Design review of a nanobody against a phage tail assembly protein

The target is a phage tail assembly protein from Anaerovibrio slackiae, possibly one domain of it.

Target sequence: MPEAVNGADEKANCVVIHLEKPLANGIDTLTLDFDRVNGYTLTLIEKAARKEDRELLTPALSNIYHAMVAAKAAGMHYDAILKLSGKDFTAVCLKVQHFLLG

Starting nanobody, numbered sequentially along the chain: QVQLVESGGGLVQAGGSLRLSCAASGATLSDLAMTWFRQAPGKEREFVAAVGWNGGYTTYLPSVKGRFTISRDNAKNTVYLQMSSLKPEDTAVYYCGGGYLFLDYKAEYIDYWGQGTQVTVSS

Structure prediction before any mutation:
């Protein structure tokens, strides 16, 4: 019985961030499910990040890219990630950077 | 291949309600942010509502907020748009879209589109 398919994958690669400043809709935690991020989605995000700033030389190192990965992992619109406080935004981007660099 | 099929459109009097459905085949919706767009004659395709793959995050065009509700039922592989308090300016072809990224109020990040369903609101 493959009971572990959804639960184990979600728990193994999920990071929960408690926001210091909740979002306007009352959200005070973000769950980053990195199982939703694979090579295909990272390639799509690289294209999207270059579209937002065509001068990016190394998109995977930018906060734009990290925020887009976080949005994918959280199931949220990118604008919601941008509306985080500066401190919460930085914390989210560091978790993404840690995931990417391992 | 993913196919999206909209249904539930039609002619309705101002103040009335409709429920649009978007059924997916060829893949599960659980990996996609699901979006409704609309296009009125002579206008660009316009974002209406979106919902993330876990169902928790929704967003709406300001002019429809409070009147329209997007929802998803991943077990049925279906997304809904419940429309109430309809106005003549809501008249448009409504398109269901699915995207791997949840980035933009513009159509360019939608990976899969349905054929559209006509909604006509008469005065």
């Amino acid at each position: 019985m493959p009971e572990a398919v959804n639960g184990a994958d979600e728990k193994a690669n999920c990071v929960v961030i408690h926001l210091e400043k909740p979002l306007a809709n009352g959200i005070d935690t973000l769950t980053l499910d990195f199982d939703r991020v694979n090579g295909y989605t990272l390639t799509l995000i690289e294209k999207a990040a270059r579209k937002e700033d065509r001068e990016l030389l190394t998109p995977a190192l930018s906060n734009i890219y990290h925020a887009m990965v976080a949005a994918k992992a959280a199931g949220m619109h990118y604008d919601a990630i941008l509306k985080l406080s500066g401190k919460d935004f930085t914390a989210v981007c560091l978790k993404v950077q840690h995931f990417l660099l391992g | 291949q993913v196919q999206l099929v909209e249904s539930g459109g039609g002619l309705v009097q101002a103040g009335g309600s409709l429920r649009l459905s978007c059924a997916a085949s060829g893949a599960t919706l659980s990996d996609l942010a699901m979006t409704w767009f609309r296009q009125a004659p002579g206008k660009e395709r316009e974002f209406v509502a979106a919902v993330g793959w876990n169902g928790g995050y929704t967003t709406y065009l300001p002019s429809v907020k409070g009147r329209f509700t997007i929802s998803r039922d991943n077990a049925k592989n279906t997304v809904y748009l419940q429309m109430s308090s309809l106005k003549p300016e809501d008249t448009a072809v409504y398109y269901c879209g699915g995207g791997y990224l949840f980035l933009d109020y513009k159509a360019e990040y939608i990976d899969y589109w349905g054929q559209g369903t006509q909604v006509t609101v008469s005065s």

All structures here are computed models of target and binder together, and the outcomes are predictions drawn from them rather than measurements.

Trial 1 changed the binder's Y57->T in CDR2 and F102->N in CDR3, and ranked lower than the starting design, which remained the incumbent. Y57 had lain against target M76, H77 and A80; threonine kept only M76 of these and hydrogen-bonded to the G75 backbone. N102 preserved the main-chain hydrogen bond with target Y78 and added a bond to the M76 backbone, but traded packing on H77 for A71. The new polar contacts apparently did not repay the loss of two rings.

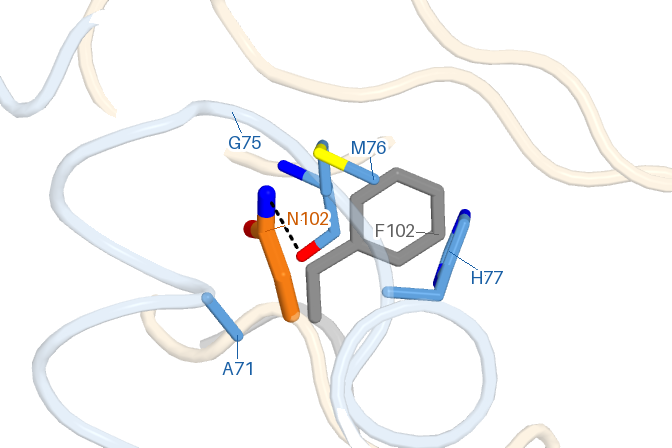
F102->N near target A71, G75, M76 and H77, with the old side chain gray, the new one orange and the target blue. Each close-up shows one of several predicted models, with close polar atoms joined by dashes; the text follows the consensus of the predictions, so the two can differ.

Trial 2 paired N54->Y in CDR2 with Y100->I in CDR3 and also ranked lower. No reliable complex emerged, so the new contacts are unknown. N54 had only grazed target A74 and G75, while Y100 had packed against Y40 and hydrogen-bonded to K72 through its backbone. Either added bulk at 54 or the missing ring at 100 could have been responsible.

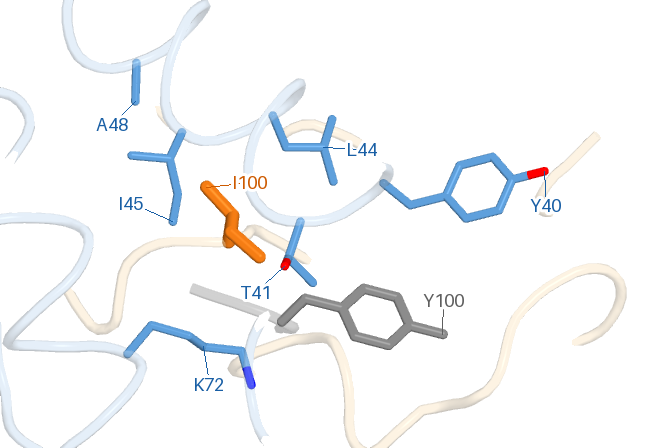
Y100->I with target Y40, T41, L44 and K72.

Trial 3 made L103->I and A107->E in CDR3, and the result was expected to be a stronger binder. Like leucine, I103 packed against target M68 and Y78, and its backbone gained a hydrogen bond to H77. Position 107 had no lasting target contact before or after. The β-branched isoleucine may have steadied the loop, though the glutamate could have helped indirectly. Both changes passed into the new incumbent.

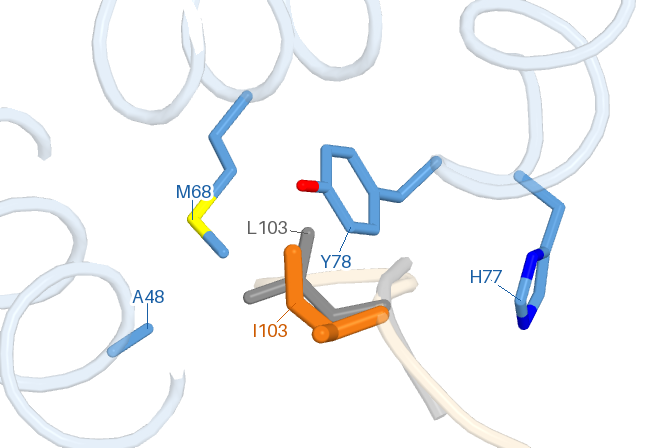
L103->I with target M68, H77 and Y78.

Trial 4 combined Y100->R, I103->K and Y105->L in CDR3 and ranked below the incumbent. R100 packed on target L44 instead of Y40. K103 retained the isoleucine's contacts and added a salt bridge to target E52, while L105 rested on H77 as tyrosine had. Placing charges beside largely nonpolar surfaces may have cost more than the salt bridge returned.

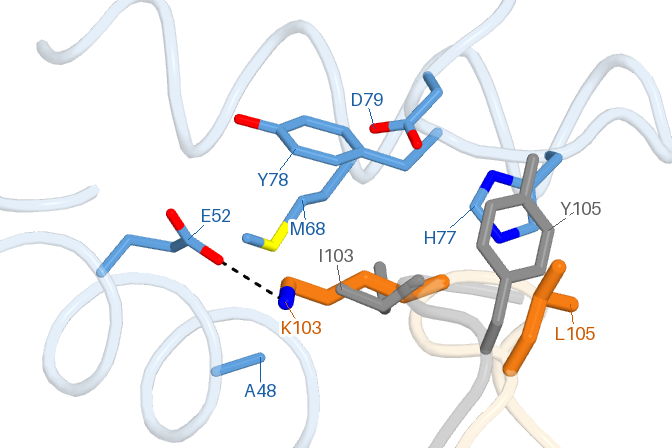
I103->K and Y105->L with target E52, M68, H77 and Y78.

Trial 5, D31->Y in CDR1 with I103->Q, was expected to be a much weaker binder. The model could not place it with confidence. In the incumbent, D31 lay in light contact with target R36 and K72, a basic pair suited to an acid, and I103 covered M68 and Y78. Losing the charge, making 103 polar, or both may have done the damage.

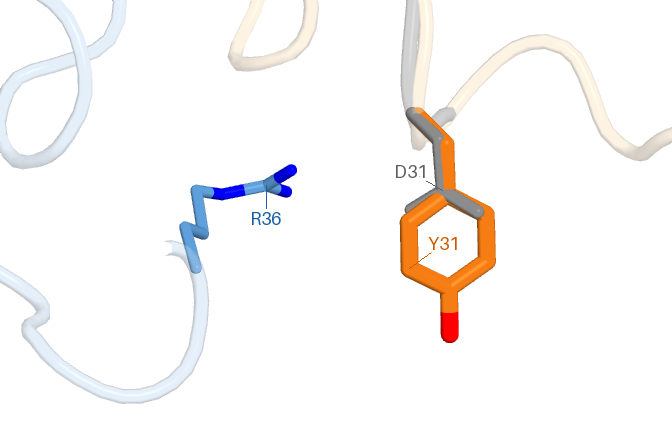
D31->Y near target R36, with the variant laid onto the earlier design's pose.

In trial 6, the CDR3 changes D104->S and Y109->D gave a lower-ranking design. D104's backbone hydrogen bond to target H77 faded to a light touch with serine. Y109 had packed on target A48, whereas aspartate only brushed K51. Elsewhere, binder W53 shifted from K72 to D33, F102 left M76 for M68 and A71, and Y57 lost H77, suggesting a looser hold on the target loop carrying M76 and H77.

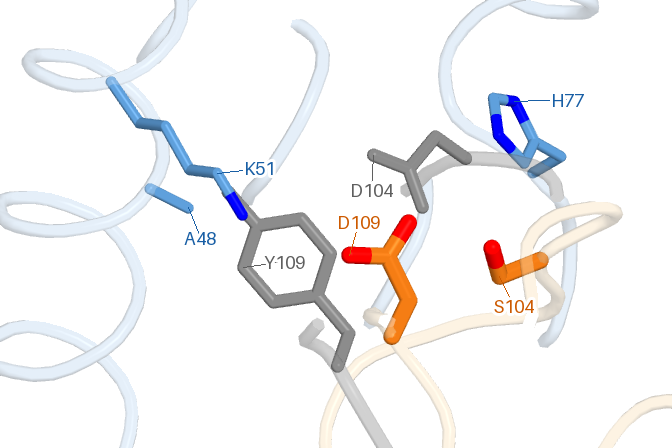
Y109->D and D104->S with target A48, K51 and H77.

Trial 7 introduced L101->Y and D104->E in CDR3 and ranked far lower, with no dependable pose. L101 had sat against the target's helical L44 and I45, an aliphatic patch well matched to leucine, and D104 had bonded to H77 through its backbone. Tyrosine may have been too large or polar for the patch, but the longer acid could also have disturbed the loop.

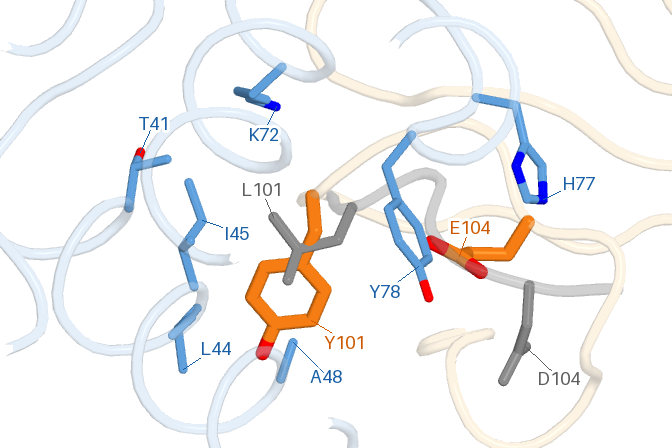
L101->Y and D104->E with target L44, I45 and H77.

With I103->M and Y105->F, trial 8 was expected to be a weaker binder. M103 reproduced the isoleucine's contacts with target M68, Y78 and H77. F105 made only slight contact with H77, where tyrosine had packed, and binder Y100 gained L44. Methionine's flexibility or the thinner contact at 105 could explain the decline.

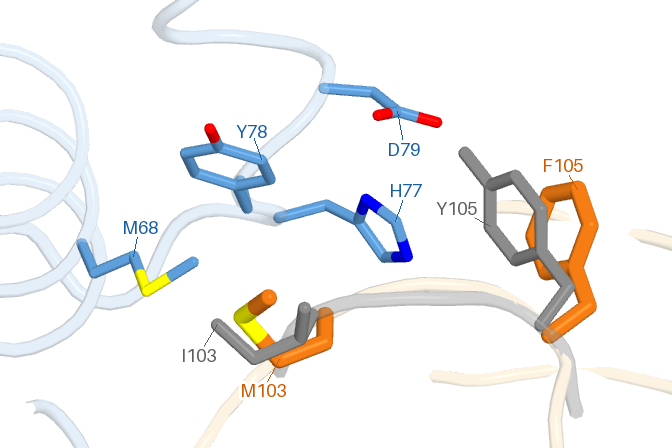
I103->M and Y105->F with target M68, H77 and Y78.

Trial 9 tried I103->V, Y105->H and E108->Q in CDR3 and ranked lower. Valine, one carbon shorter, still reached target Y78 but lost M68 and the backbone bond to H77. H105 stayed against H77, Q108 grazed K51 as glutamate had, and binder Y100 again picked up L44. Underfilling at 103 was the most visible loss, although a charge near target K51 was also removed.

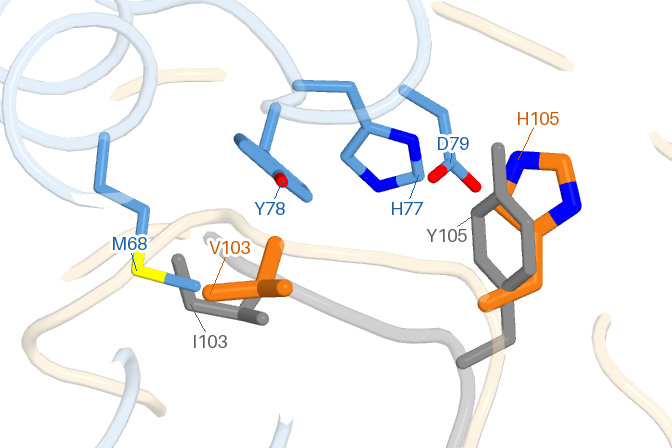
I103->V and Y105->H with target M68, H77 and Y78.

Y100->V and D104->Y made up trial 10, which ranked far below the incumbent. No trustworthy complex was obtained. Valine removed the ring that had met target Y40, and tyrosine put bulk at a position whose backbone had bonded to H77. Both positions had featured in earlier setbacks, and their effects could not be separated.

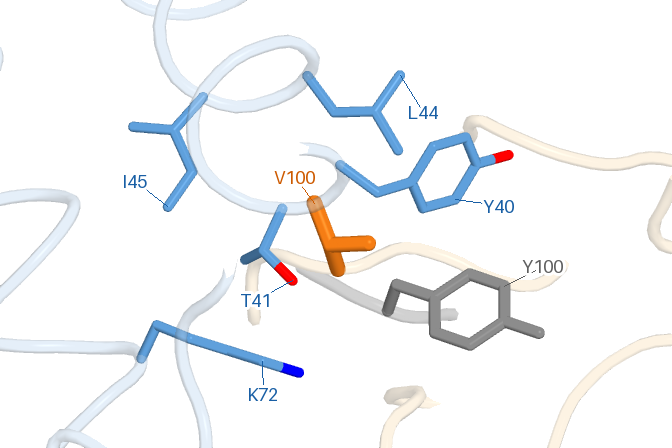
Y100->V with target Y40, T41, L44 and K72.

Trial 11, Y57->N with Y105->A, was expected to be a weaker binder. N57 merely skimmed target G75, M76 and H77, replacing tyrosine's packing on M76, H77 and A80, and A105 lost H77 altogether. Binder N54 also lost its hydrogen bond to the A74 backbone, though Y100 gained L44. As in trial 1, smaller side chains seemed to leave this target loop poorly covered.

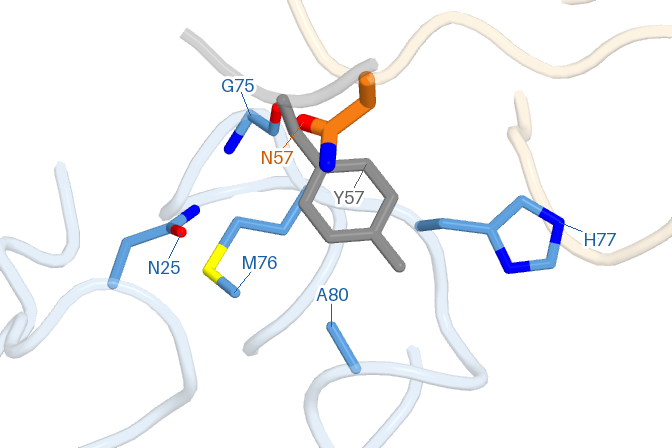
Y57->N with target G75, M76, H77 and A80.

Trial 12 brought together Y100->F, L101->H and Y109->H, and ranked far lower. Its placement was too uncertain to read contacts from. The original residues had packed on target Y40, on L44 and I45, and on A48, respectively. Phenylalanine preserved a ring, so a polar histidine facing aliphatic surface, especially at 101, was the likelier problem.

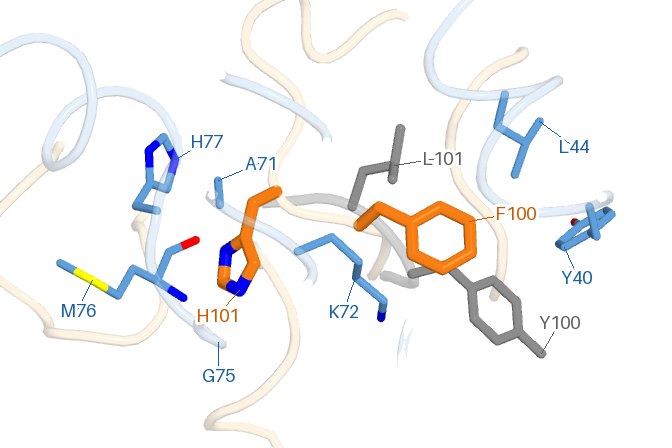
L101->H and Y100->F with target Y40, L44 and K72.

For trial 13, I103->Q and Y109->I, the expectation was a much weaker binder. Again no pose was credible. The changes replaced the side chains that had covered target M68 and Y78, and A48. Glutamine at 103 had now accompanied two large drops with different partners, which suggested, without proving, that an amide suited this hydrophobic site poorly.

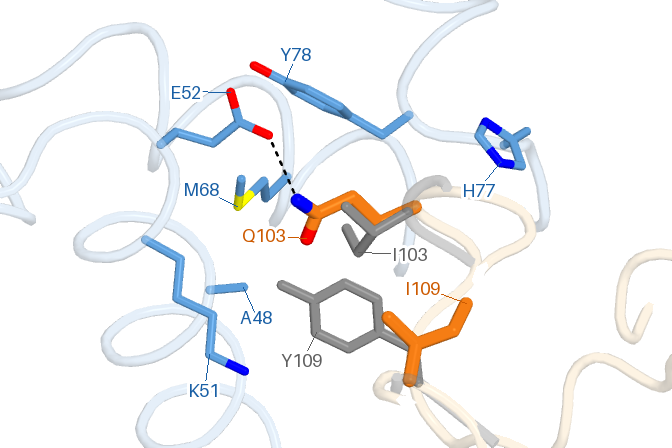
I103->Q and Y109->I with target A48, M68 and Y78.

Trial 14 made G99->L and Y105->L in CDR3, ranked higher and became the incumbent. Neither residue at 99 made steady target contact, and L105 kept the packing on H77. The differences lay elsewhere: binder D31 formed a salt bridge with K72, Y100 hydrogen-bonded to T41, and W53 moved from K72 to D33, while D104 lost its bond to H77 and Y109 left A48. Replacing a flexible glycine may have reshaped CDR3, but neither change was tested alone. L105 had also been present in trial 4, so it did not guarantee a gain.

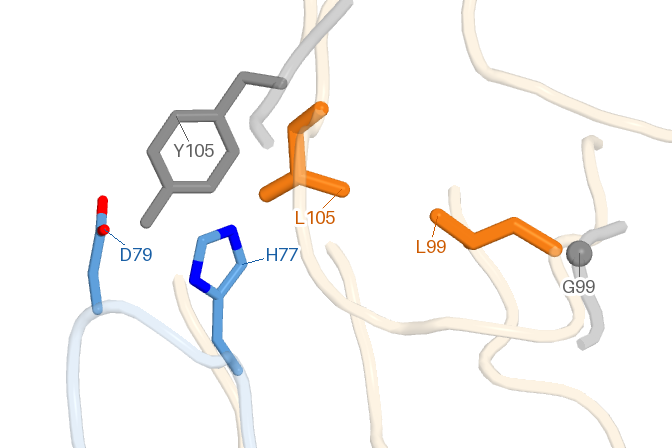
Y105->L and G99->L with target H77 and D79.

Trial 15 added G56->Y in CDR2 with Y100->F and Y109->D, and was expected to be a stronger binder than that incumbent. Where glycine had made no lasting contact, Y56 packed on target I27 and hydrogen-bonded to the backbone of T29 in a strand. F100 gave up the hydrogen bond to T41 but kept the packing on Y40, T41, L44 and K72. D109 turned a glancing contact with K51 into a salt bridge. The wider footprint and new charge pair plausibly drove the gain, and all three changes were carried forward. F100 and D109 had each appeared in a lower-ranking design, so context evidently mattered.

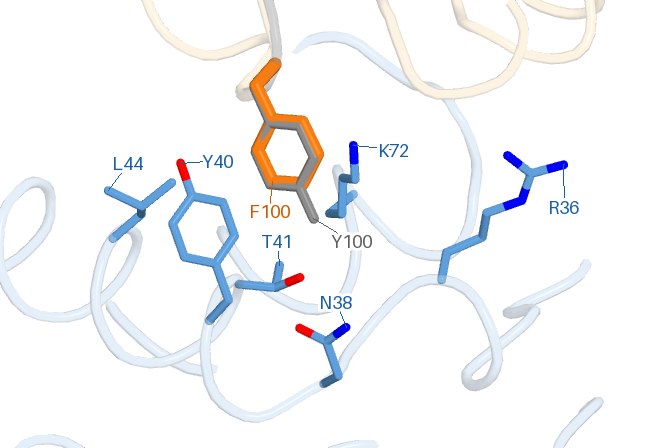
Y100->F with target Y40, T41, L44 and K72.

Trial 16 changed S30->R in CDR1, N54->V and L105->R, and ranked far lower. R30 kept the backbone bond to target R36 and R105 still packed on H77. Valine could not replace the hydrogen bond from N54 to the target's A74 backbone. Binder Y56 also lost its bond to T29, and W53 slipped from D33 to K72. Weakened CDR2 anchoring and a positive charge near R36 were both plausible causes.

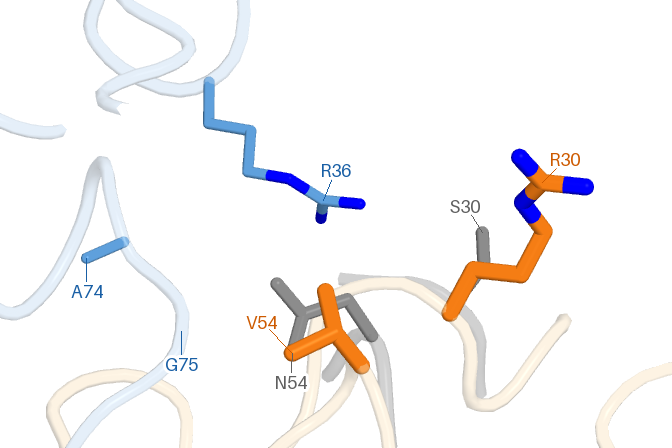
N54->V and S30->R with target R36, A74 and G75.

Trial 17 exchanged aromatics, W53->Y in CDR2 and F100->W, and was expected to be a much weaker binder. Y53 packed on target R36, K72 and G75 but lost D33 and the tryptophan's hydrogen bond to the K72 backbone. W100 kept Y40 and L44 but stopped packing on T41 and K72, and binder D31 lost its salt bridge to R36. Ring size and shape appeared to matter beyond aromatic character alone.

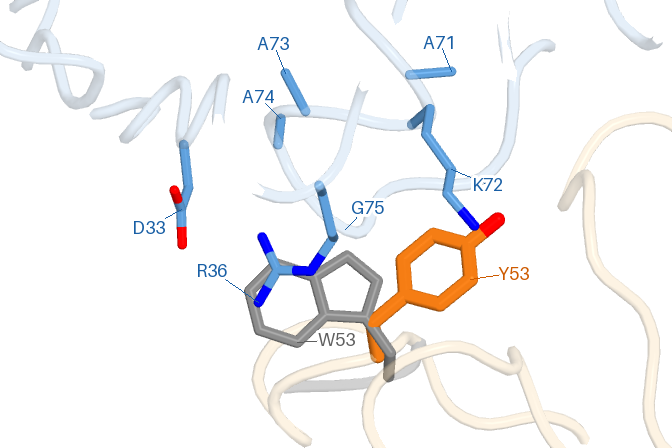
W53->Y with target D33, R36, K72 and G75.

The best design overall came from trial 15. It carried G56->Y, G99->L, Y100->F, L103->I, Y105->L, A107->E and Y109->D, ranked far higher than the start, and had a confidently predicted interface.

Final sequence: QVQLVESGGGLVQAGGSLRLSCAASGATLSDLAMTWFRQAPGKEREFVAAVGWNGYYTTYLPSVKGRFTISRDNAKNTVYLQMSSLKPEDTAVYYCGGLFLFIDLKEEDIDYWGQGTQVTVSS

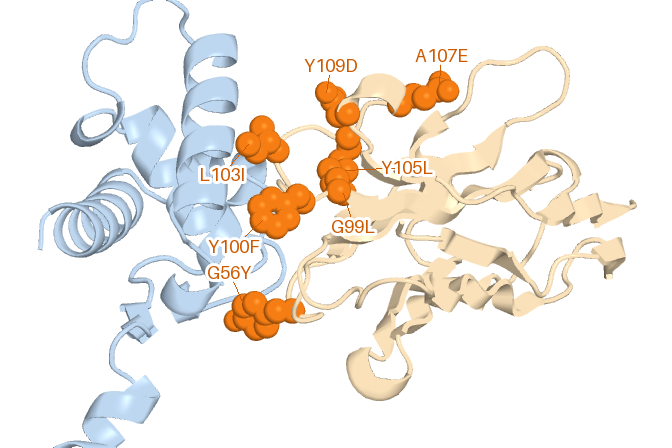
The final complex, with the target pale blue, the binder pale orange and side chains that differ from the start as orange spheres.

The predictions favored a hydrophobic CDR3 against the target's helices: phenylalanine or tyrosine at binder position 100 for Y40 and L44, leucine at 101 for L44 and I45, and isoleucine at 103 for M68 and Y78. Binder Y57, F102 and L105 covered the M76 and H77 loop, with F102 pairing its backbone with Y78. In CDR2, the favored residues were W53 against target R36 and G75, N54 bonding to the A74 backbone, and Y56 reaching I27 and T29. Acids at binder 31 and 109 matched target R36 and K51.

The predictions disfavored designs with polar or shorter residues at 103, small residues at 57, nonaromatic residues or tryptophan at 100, arginine at 30, or replacements for D31, W53, N54, L101, F102 or D104. Every trial combined changes, so these preferences remain inferences about individual positions.